Mutations in an antibody Fv directed at a bacterial ankyrin

The target is ankyrin from Gammaproteobacteria: MTDKNEQGIANFAALKTAIVNGEEKLIKELLSKQPMQELEKGYLLDLAKMNDNRDIIKLIEDIPEQK

Starting Fv, numbered sequentially along its heavy (H:) and light (L:) chains: VH: QVQLQQSGPRLVRPSQTLSLTCAISGDSVSGGIIAWSWIRQSPSRGLEWLGRTFGKKTWRNDYAVSVKSRITVNPDTSRNQFTLQLNSVTPEDTALYYCARLYYPLDAPFGAYFDYWGQGTLVTVSS VL: QSALTQPASVSGSPGQSITISCTGTSSNIGWINTVNWYQQHPDKAPKVLLYEVSKRPSGVSSRFSGSKSGNTASLTISGLQAEDQADYHCSSYASGSHFVFGGGTKLTVL

Co-folded model of the target and the binder:
Amino acid sequence: MTDKNEQGIANFAALKTAIVNGEEKLIKELLSKQPMQELEKGYLLDLAKMNDNRDIIKLIEDIPEQK
Amino acid sequence: QVQLQQSGPRLVRPSQTLSLTCAISGDSVSGGIIAWSWIRQSPSRGLEWLGRTFGKKTWRNDYAVSVKSRITVNPDTSRNQFTLQLNSVTPEDTALYYCARLYYPLDAPFGAYFDYWGQGTLVTVSS
Amino acid sequence: QSALTQPASVSGSPGQSITISCTGTSSNIGWINTVNWYQQHPDKAPKVLLYEVSKRPSGVSSRFSGSKSGNTASLTISGLQAEDQADYHCSSYASGSHFVFGGGTKLTVL
């Protein structure tokens, strides 16, 4: 079983790139149903807001937060 | 090269509004994977992040809790600049004010740092 | 108060190595690698030395290195030189899309 942090970091880097490139379909495919840590979500949300894509911002906002 | 040039008054009376401008050259205020920030430094407290603005068409702001009720940061795309307004100042707002560019490097999963800074404006709040 | 804790001052002699600490919490330094370090000479704006704990922007000497363990990040300056005398600030991304700084460390080169 892969380390959760290592798998999460790989998905996080891919999510970052997909968000920067505006690839909504890829973002949906990369998103886990698992909650995301507040700082990780905040960082991705920053990127989405900088690209000003409303659909992608909504996708990231809707990620559940892990306390 | 990116350069940030600050302007604004150096003396502000208590209860007035502190207003500073940061003019950008070598980059666009509406560009990229970047945000535009204000940071201040007092001799006894060190650096304090105040807030940022970012966006392309829809502009967004995030402000430090300590100043949230009094601060506004606005882009001005027509002049390629952004501004700070801090209302109802007190002597505790006396500080060296910097504008800075927050850059999000693509080669790092969590990278974000202030890569270009203005020259600084010492603002004194005094009667 | 600063969200991140740094020693107020450190000193070293030319050629030595020194380390400056920056201690935060599990909600910033302790969770993800967002620590940055800035060097500030008198009457100058800060200049980034390291980002994401240990990465150097182009043009920053390899004498500057960084590490993190738990809630504490460290800046190490090897081969200390007179021009390293400056203030050093750590910063981190924090919850609520905020950035926080340490109180700063004055490095004196003796």

All structures and binding outcomes described here are computed rather than measured.

Trial 1 introduces H:P105Y and H:G111Y into the starting design, the first baseline. The original residues form backbone hydrogen bonds to target K16 and Y43, respectively. Predicted affinity declines from the baseline. The variant cannot be placed reliably on the target; two added rings may crowd CDR-H3, but their effects are not separable.

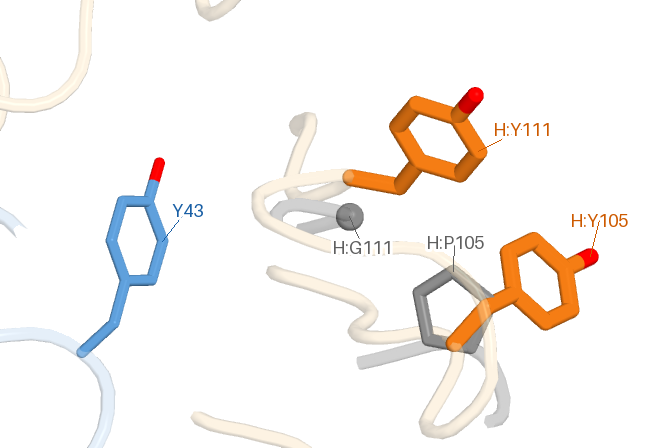
H:G111Y and H:P105Y with target Y43, showing old side chains in gray, new ones in orange and target residues in blue. Throughout, dashed lines are the polar contacts of just the one model drawn; the text counts only contacts that most of the models share.

Trial 2 combines H:G55Q and H:A112F. The glycine grazes target K49 and M50, and the alanine grazes Y43. Compared with the baseline, modelled binding is judged worse. No dependable structure emerges, and one or both positions may lack room for a larger residue.

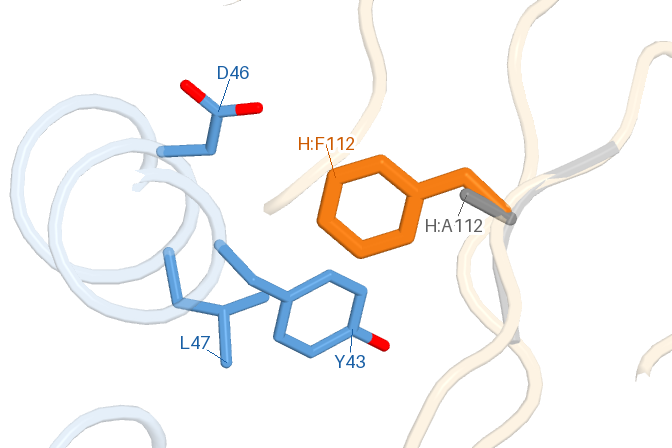
H:A112F laid onto the earlier design's pose, with target Y43, D46 and L47.

Trial 3 tests H:I33R in CDR-H1, where isoleucine rests against target V20. The binder is predicted to be neither tighter nor looser. Arginine also lies against V20, probably using its aliphatic stem in place of isoleucine.

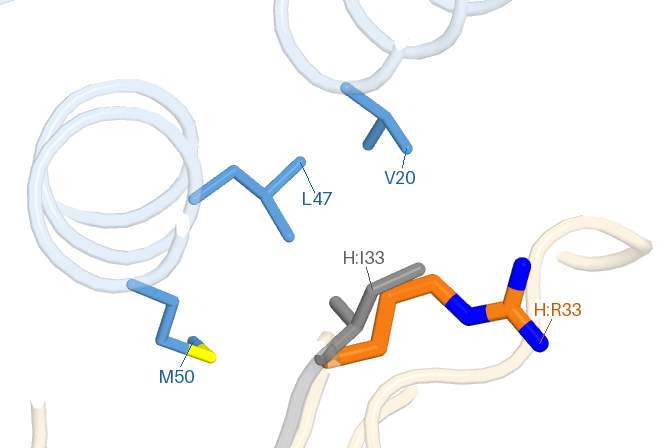
H:I33R with target V20, L47 and M50.

Trial 4 pairs H:F54Q with L:S97Y. The phenylalanine contacts target K49 and M50, and the serine hydrogen bonds to D46. The pair is predicted to destabilize the complex. The binding geometry becomes uncertain, so lost aromatic packing and crowding by tyrosine are only possible causes.

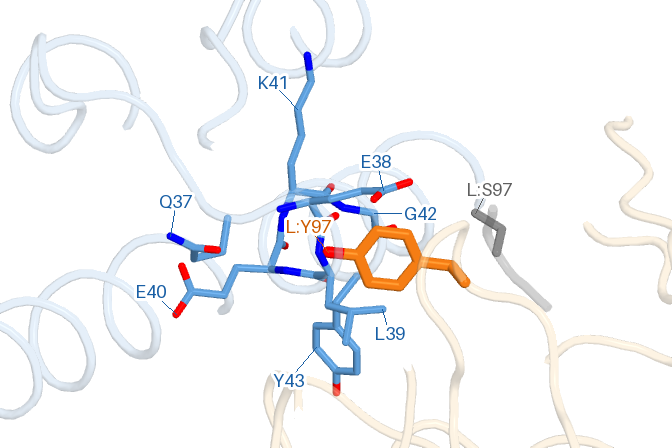
L:S97Y laid onto the earlier design's pose, with target Q37 through Y43.

Trial 5 makes H:P109E, replacing a proline that brushes target F12, K16 and Y43. Grafting it onto the baseline leaves the modelled grip essentially unchanged. Glutamate settles against F12, while H:F110 gains contact with target Y43 and L:Y93 loses it. These shifts may offset each other.

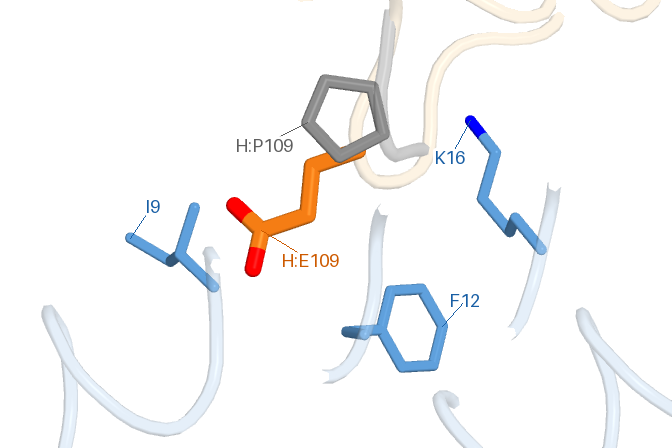
H:P109E with target I9, F12 and K16.

Trial 6 combines H:I34T and H:R52Y. The isoleucine skims target M50, and the arginine forms a salt bridge with D46. Computed affinity falls below the baseline. Without a reliable model of the complex the cause is unclear, although tyrosine may fit poorly beside D46.

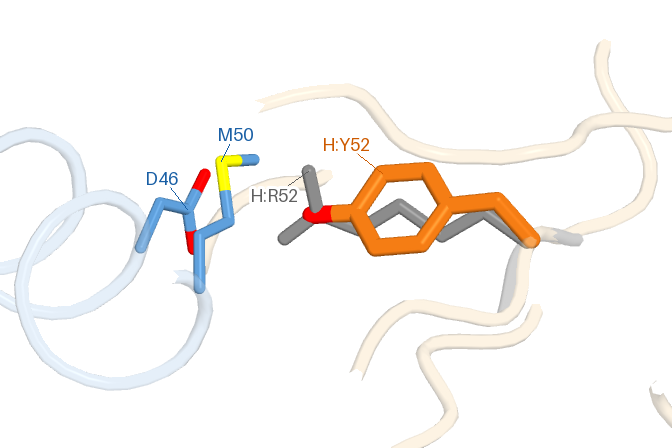
H:R52Y laid onto the earlier design's pose, with target D46 and M50.

Trial 7 tests H:R60Y in CDR-H2, where arginine lies against target K49 and forms a salt bridge with D52. Predicted binding is judged better, and the variant becomes the baseline. Tyrosine keeps the K49 contact without the bridge, and H:K56 reaches target N51. Meanwhile, H:Y104 loses its contacts with target D46, and L:Y93 its hydrogen bond to the Y43 backbone. A neutral ring plausibly suits the lysine's hydrocarbon stem better than another positive side chain does.

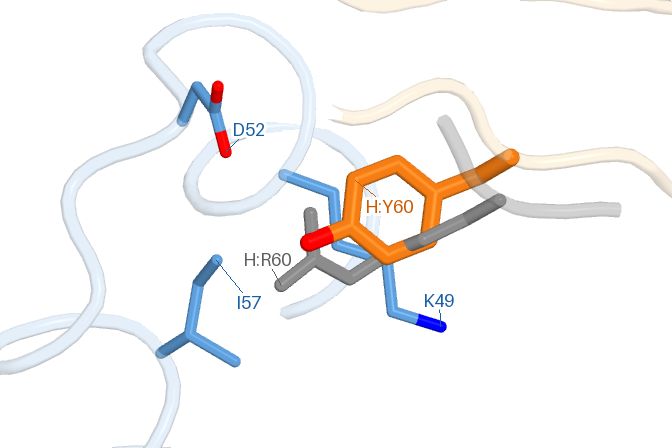
H:R60Y with target K49, D52 and I57.

Trial 8 makes H:I33L at the contact with target V20. Binding is expected to be neither tighter nor looser than the baseline. Leucine preserves the contact, suggesting that the exact branching matters little here.

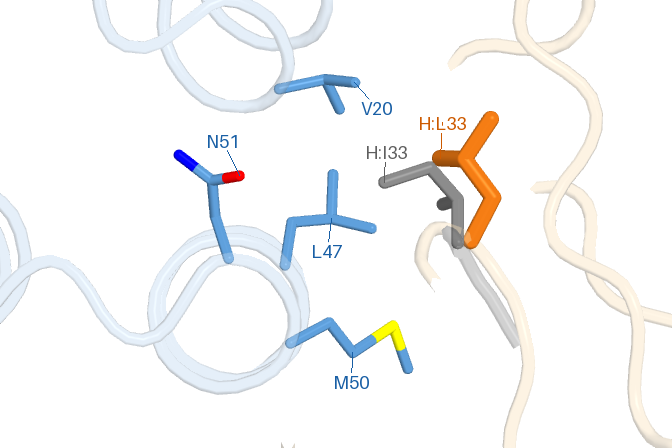
H:I33L with target V20, L47, M50 and N51.

Trial 9 tests H:T58R, where threonine hydrogen bonds to target D52 through both backbone and side chain. The predicted stability of the complex is about the same. Arginine keeps the backbone bond and forms a salt bridge with D52, but also lies against target R54, whose like charge may cancel the benefit.

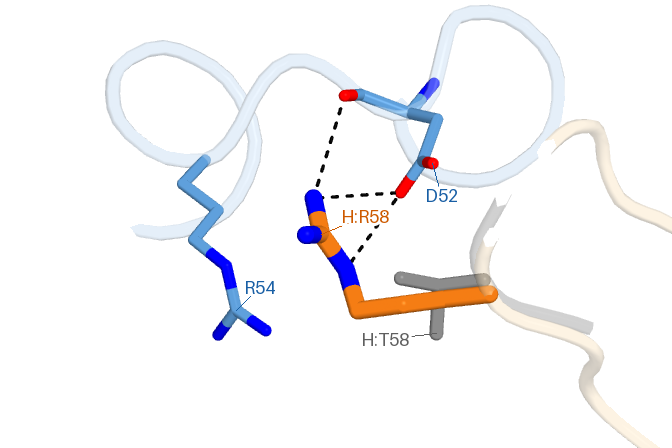
H:T58R with target D52 and R54.

Trial 10 introduces H:G111R at the glycine whose backbone bonds to target Y43. Adding it to the baseline loosens the predicted grip. The bond disappears, arginine only grazes Y43, and H:K56 leaves target N51. A large side chain probably prevents the loop's close approach.

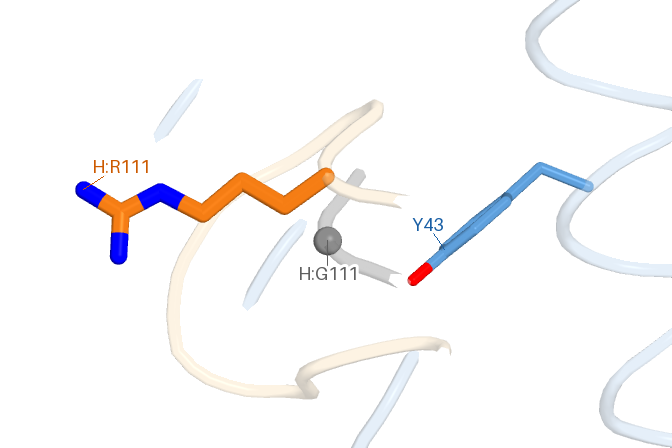
H:G111R with target Y43.

Trial 11 pairs H:Y60D with L:A94I. The tyrosine rests on target K49, and the alanine lightly contacts L39. Predicted affinity drops from the baseline. Aspartate stays against K49 and adds a salt bridge to it, while isoleucine remains marginal to L39. The charge pair may not replace aromatic packing, though either mutation could be responsible.

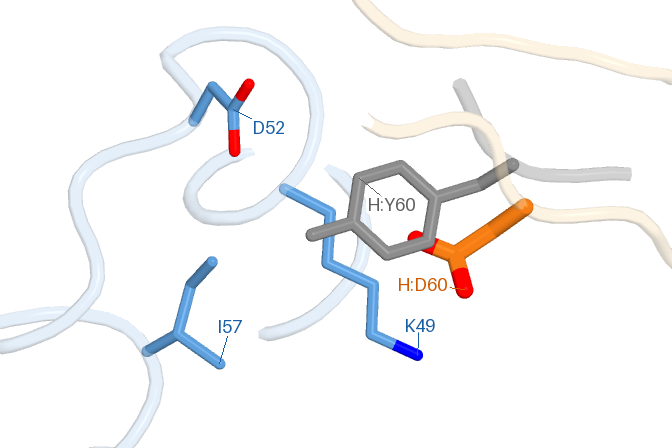
H:Y60D with target K49, D52 and I57.

Trial 12 combines H:R52S and L:G30S. The arginine forms a salt bridge with target D46, whereas the glycine has no persistent contact. Computed binding is judged roughly equivalent to the baseline. Neither serine engages the target steadily, so the bridge appears dispensable in this combination.

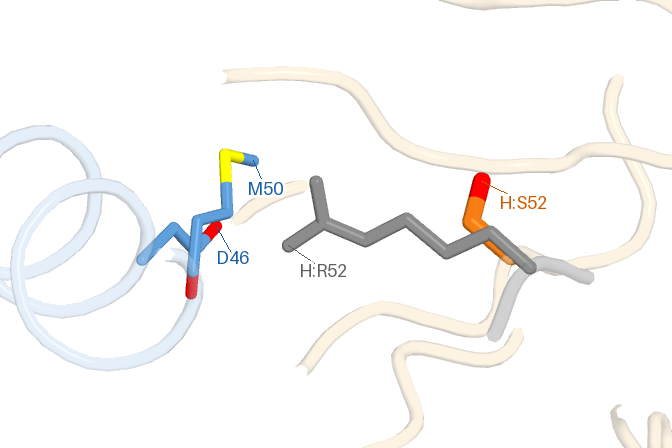
H:R52S with target D46 and M50.

Trial 13 tests H:P105D in CDR-H3, where the proline backbone bonds to target K16. The mutation is predicted to make a tighter binder and joins the baseline. Aspartate itself only brushes target Y43, but H:L106 takes over the backbone bond to K16, and H:Y104 regains its packing and hydrogen bond with D46. Contacts of H:K56 with target N51 and of H:P109 with I9 are lost. The benefit seems indirect, perhaps because replacing proline lets the loop resettle.

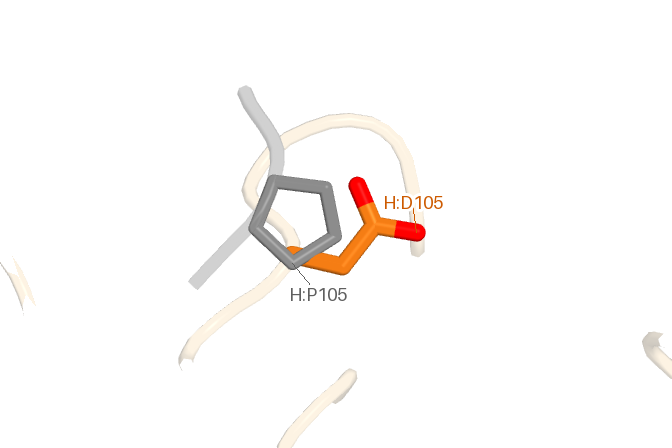
H:P105D, with no target residue close enough to be drawn.

Trial 14 makes H:Y60W, exchanging the ring that rests on target K49. This leaves the complex about as stable in the prediction. Tryptophan holds the same contact, consistent with either aromatic face serving against the lysine.

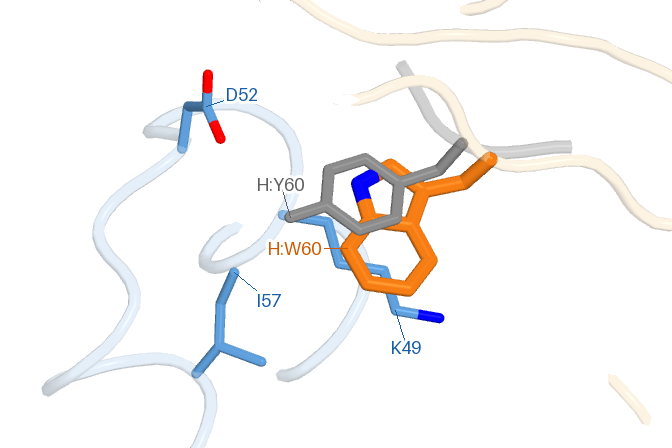
H:Y60W with target K49, D52 and I57.

Trial 15 introduces H:R52H at the salt bridge with target D46. Grafted onto the baseline, it loosens the modelled grip. Histidine finds no lasting partner, and H:K56 loses contact with target D52. Because serine is tolerated in trial 12, the missing bridge is an incomplete explanation. Rings may fit badly here, or the bridge may matter more in this baseline.

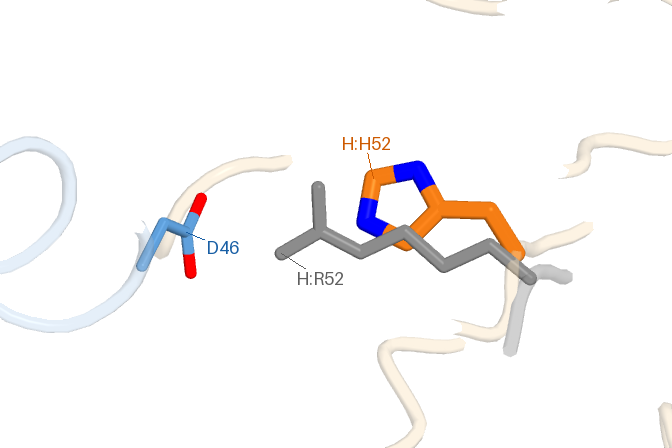
H:R52H with target D46.

Trial 16 pairs L:W31G in CDR-L1 with L:Y93R in CDR-L3. The tryptophan lies against target Q37 and L39; the tyrosine contacts L39 and hydrogen bonds to D46. Predicted affinity improves, and both mutations enter the baseline. Arginine keeps the L39 contact, bonds to the G42 backbone and forms a salt bridge with D46, while glycine scarcely reaches Q37 and L39. L:I32 gains contact with target E40, and L:S95 loses its packing against E38. Charge complementarity is a plausible cause, but neither mutation is tested alone.

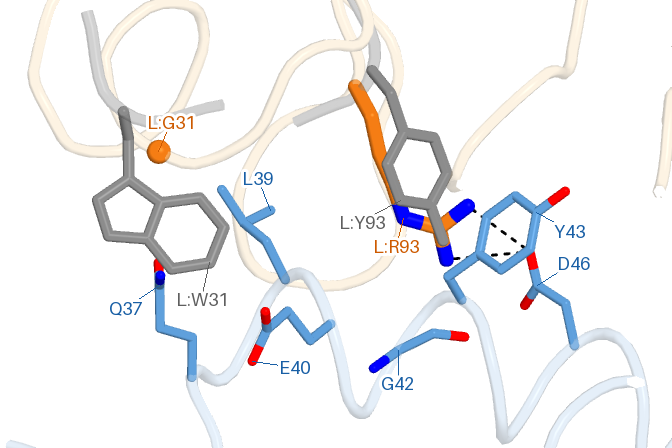
L:Y93R and L:W31G with target Q37, L39, E40, G42, Y43 and D46.

Trial 17 tests H:T58E at the threonine that hydrogen bonds to target D52. Against the baseline, modelled binding is judged comparable. The backbone bond persists, and H:F54 gains contact with target D46. Glutamate forms a salt bridge with target R54 but sits near the like-charged D52, so attraction and repulsion may again balance.

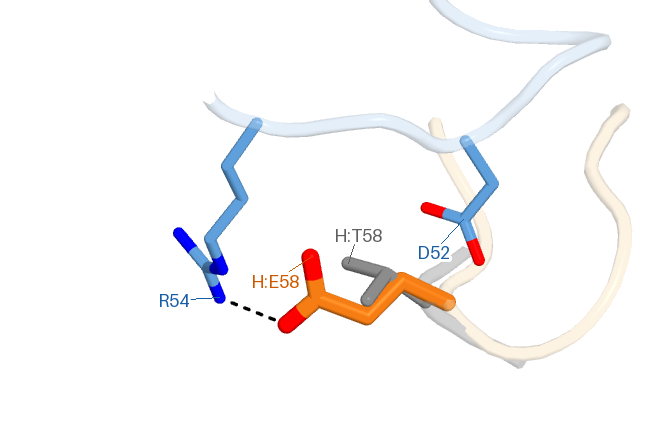
H:T58E with target D52 and R54.

Trial 18 combines H:I34V and H:G111A. The isoleucine grazes target M50, and the glycine backbone bonds to Y43. The predicted binder is neither tighter nor looser. Both contacts survive, suggesting that a methyl group fits at H:111 where arginine does not.

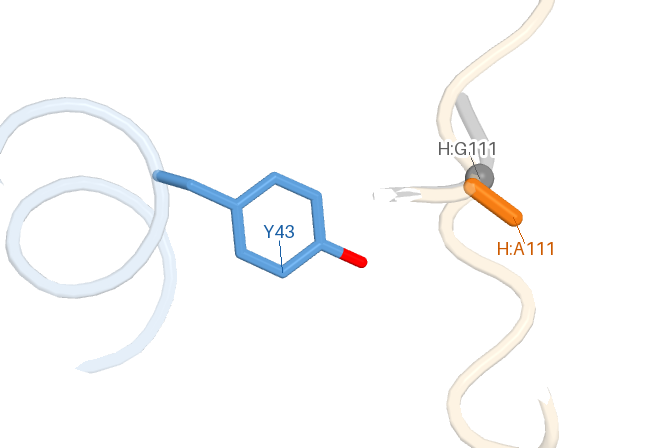
H:G111A with target Y43.

The best design is the trial 16 variant, carrying H:R60Y, H:P105D, L:W31G and L:Y93R. It is predicted to bind far better than the starting design, and its interface is modelled with confidence.

Final Fv: VH: QVQLQQSGPRLVRPSQTLSLTCAISGDSVSGGIIAWSWIRQSPSRGLEWLGRTFGKKTWYNDYAVSVKSRITVNPDTSRNQFTLQLNSVTPEDTALYYCARLYYDLDAPFGAYFDYWGQGTLVTVSS VL: QSALTQPASVSGSPGQSITISCTGTSSNIGGINTVNWYQQHPDKAPKVLLYEVSKRPSGVSSRFSGSKSGNTASLTISGLQAEDQADYHCSSRASGSHFVFGGGTKLTVL

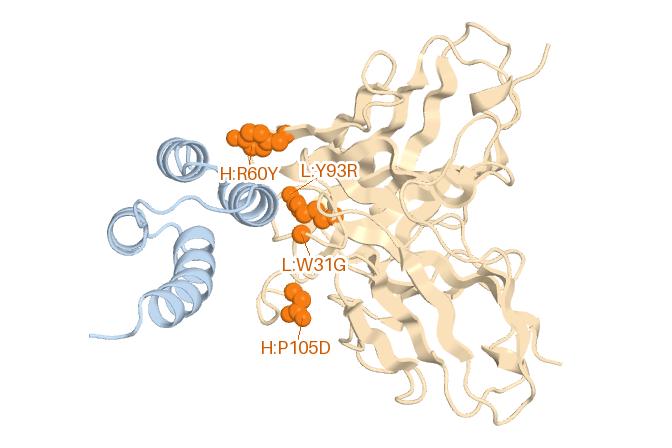
The final complex, with the target in pale blue, the binder in pale orange and side chains that differ from the start as orange spheres.

The predictions favor a binder that surrounds target D46 with positive or hydrogen-bonding partners, here L:R93, H:R52 and H:Y104, with L:R93 supported only alongside L:G31. They favor tyrosine or tryptophan at H:60 against target K49, and aspartate over proline at H:105, with the neighboring backbone engaging target K16. The remaining packing comes largely from H:F54 on target K49 and M50, H:L106 on V20 and L47, H:F110 on F12, E40 and Y43, and L:I32 on L39 and E40.

Isoleucine, leucine and arginine all serve at H:33, and neither charge brings a predicted gain at H:58, between target D52 and R54. The predictions favor keeping H:111 small, preserving its backbone bond to target Y43, and avoiding histidine at H:52. On weaker evidence from paired mutations, they also disfavor tyrosine at H:52, glutamine at H:54, aspartate at H:60 and added bulk at H:55, H:112 or L:97.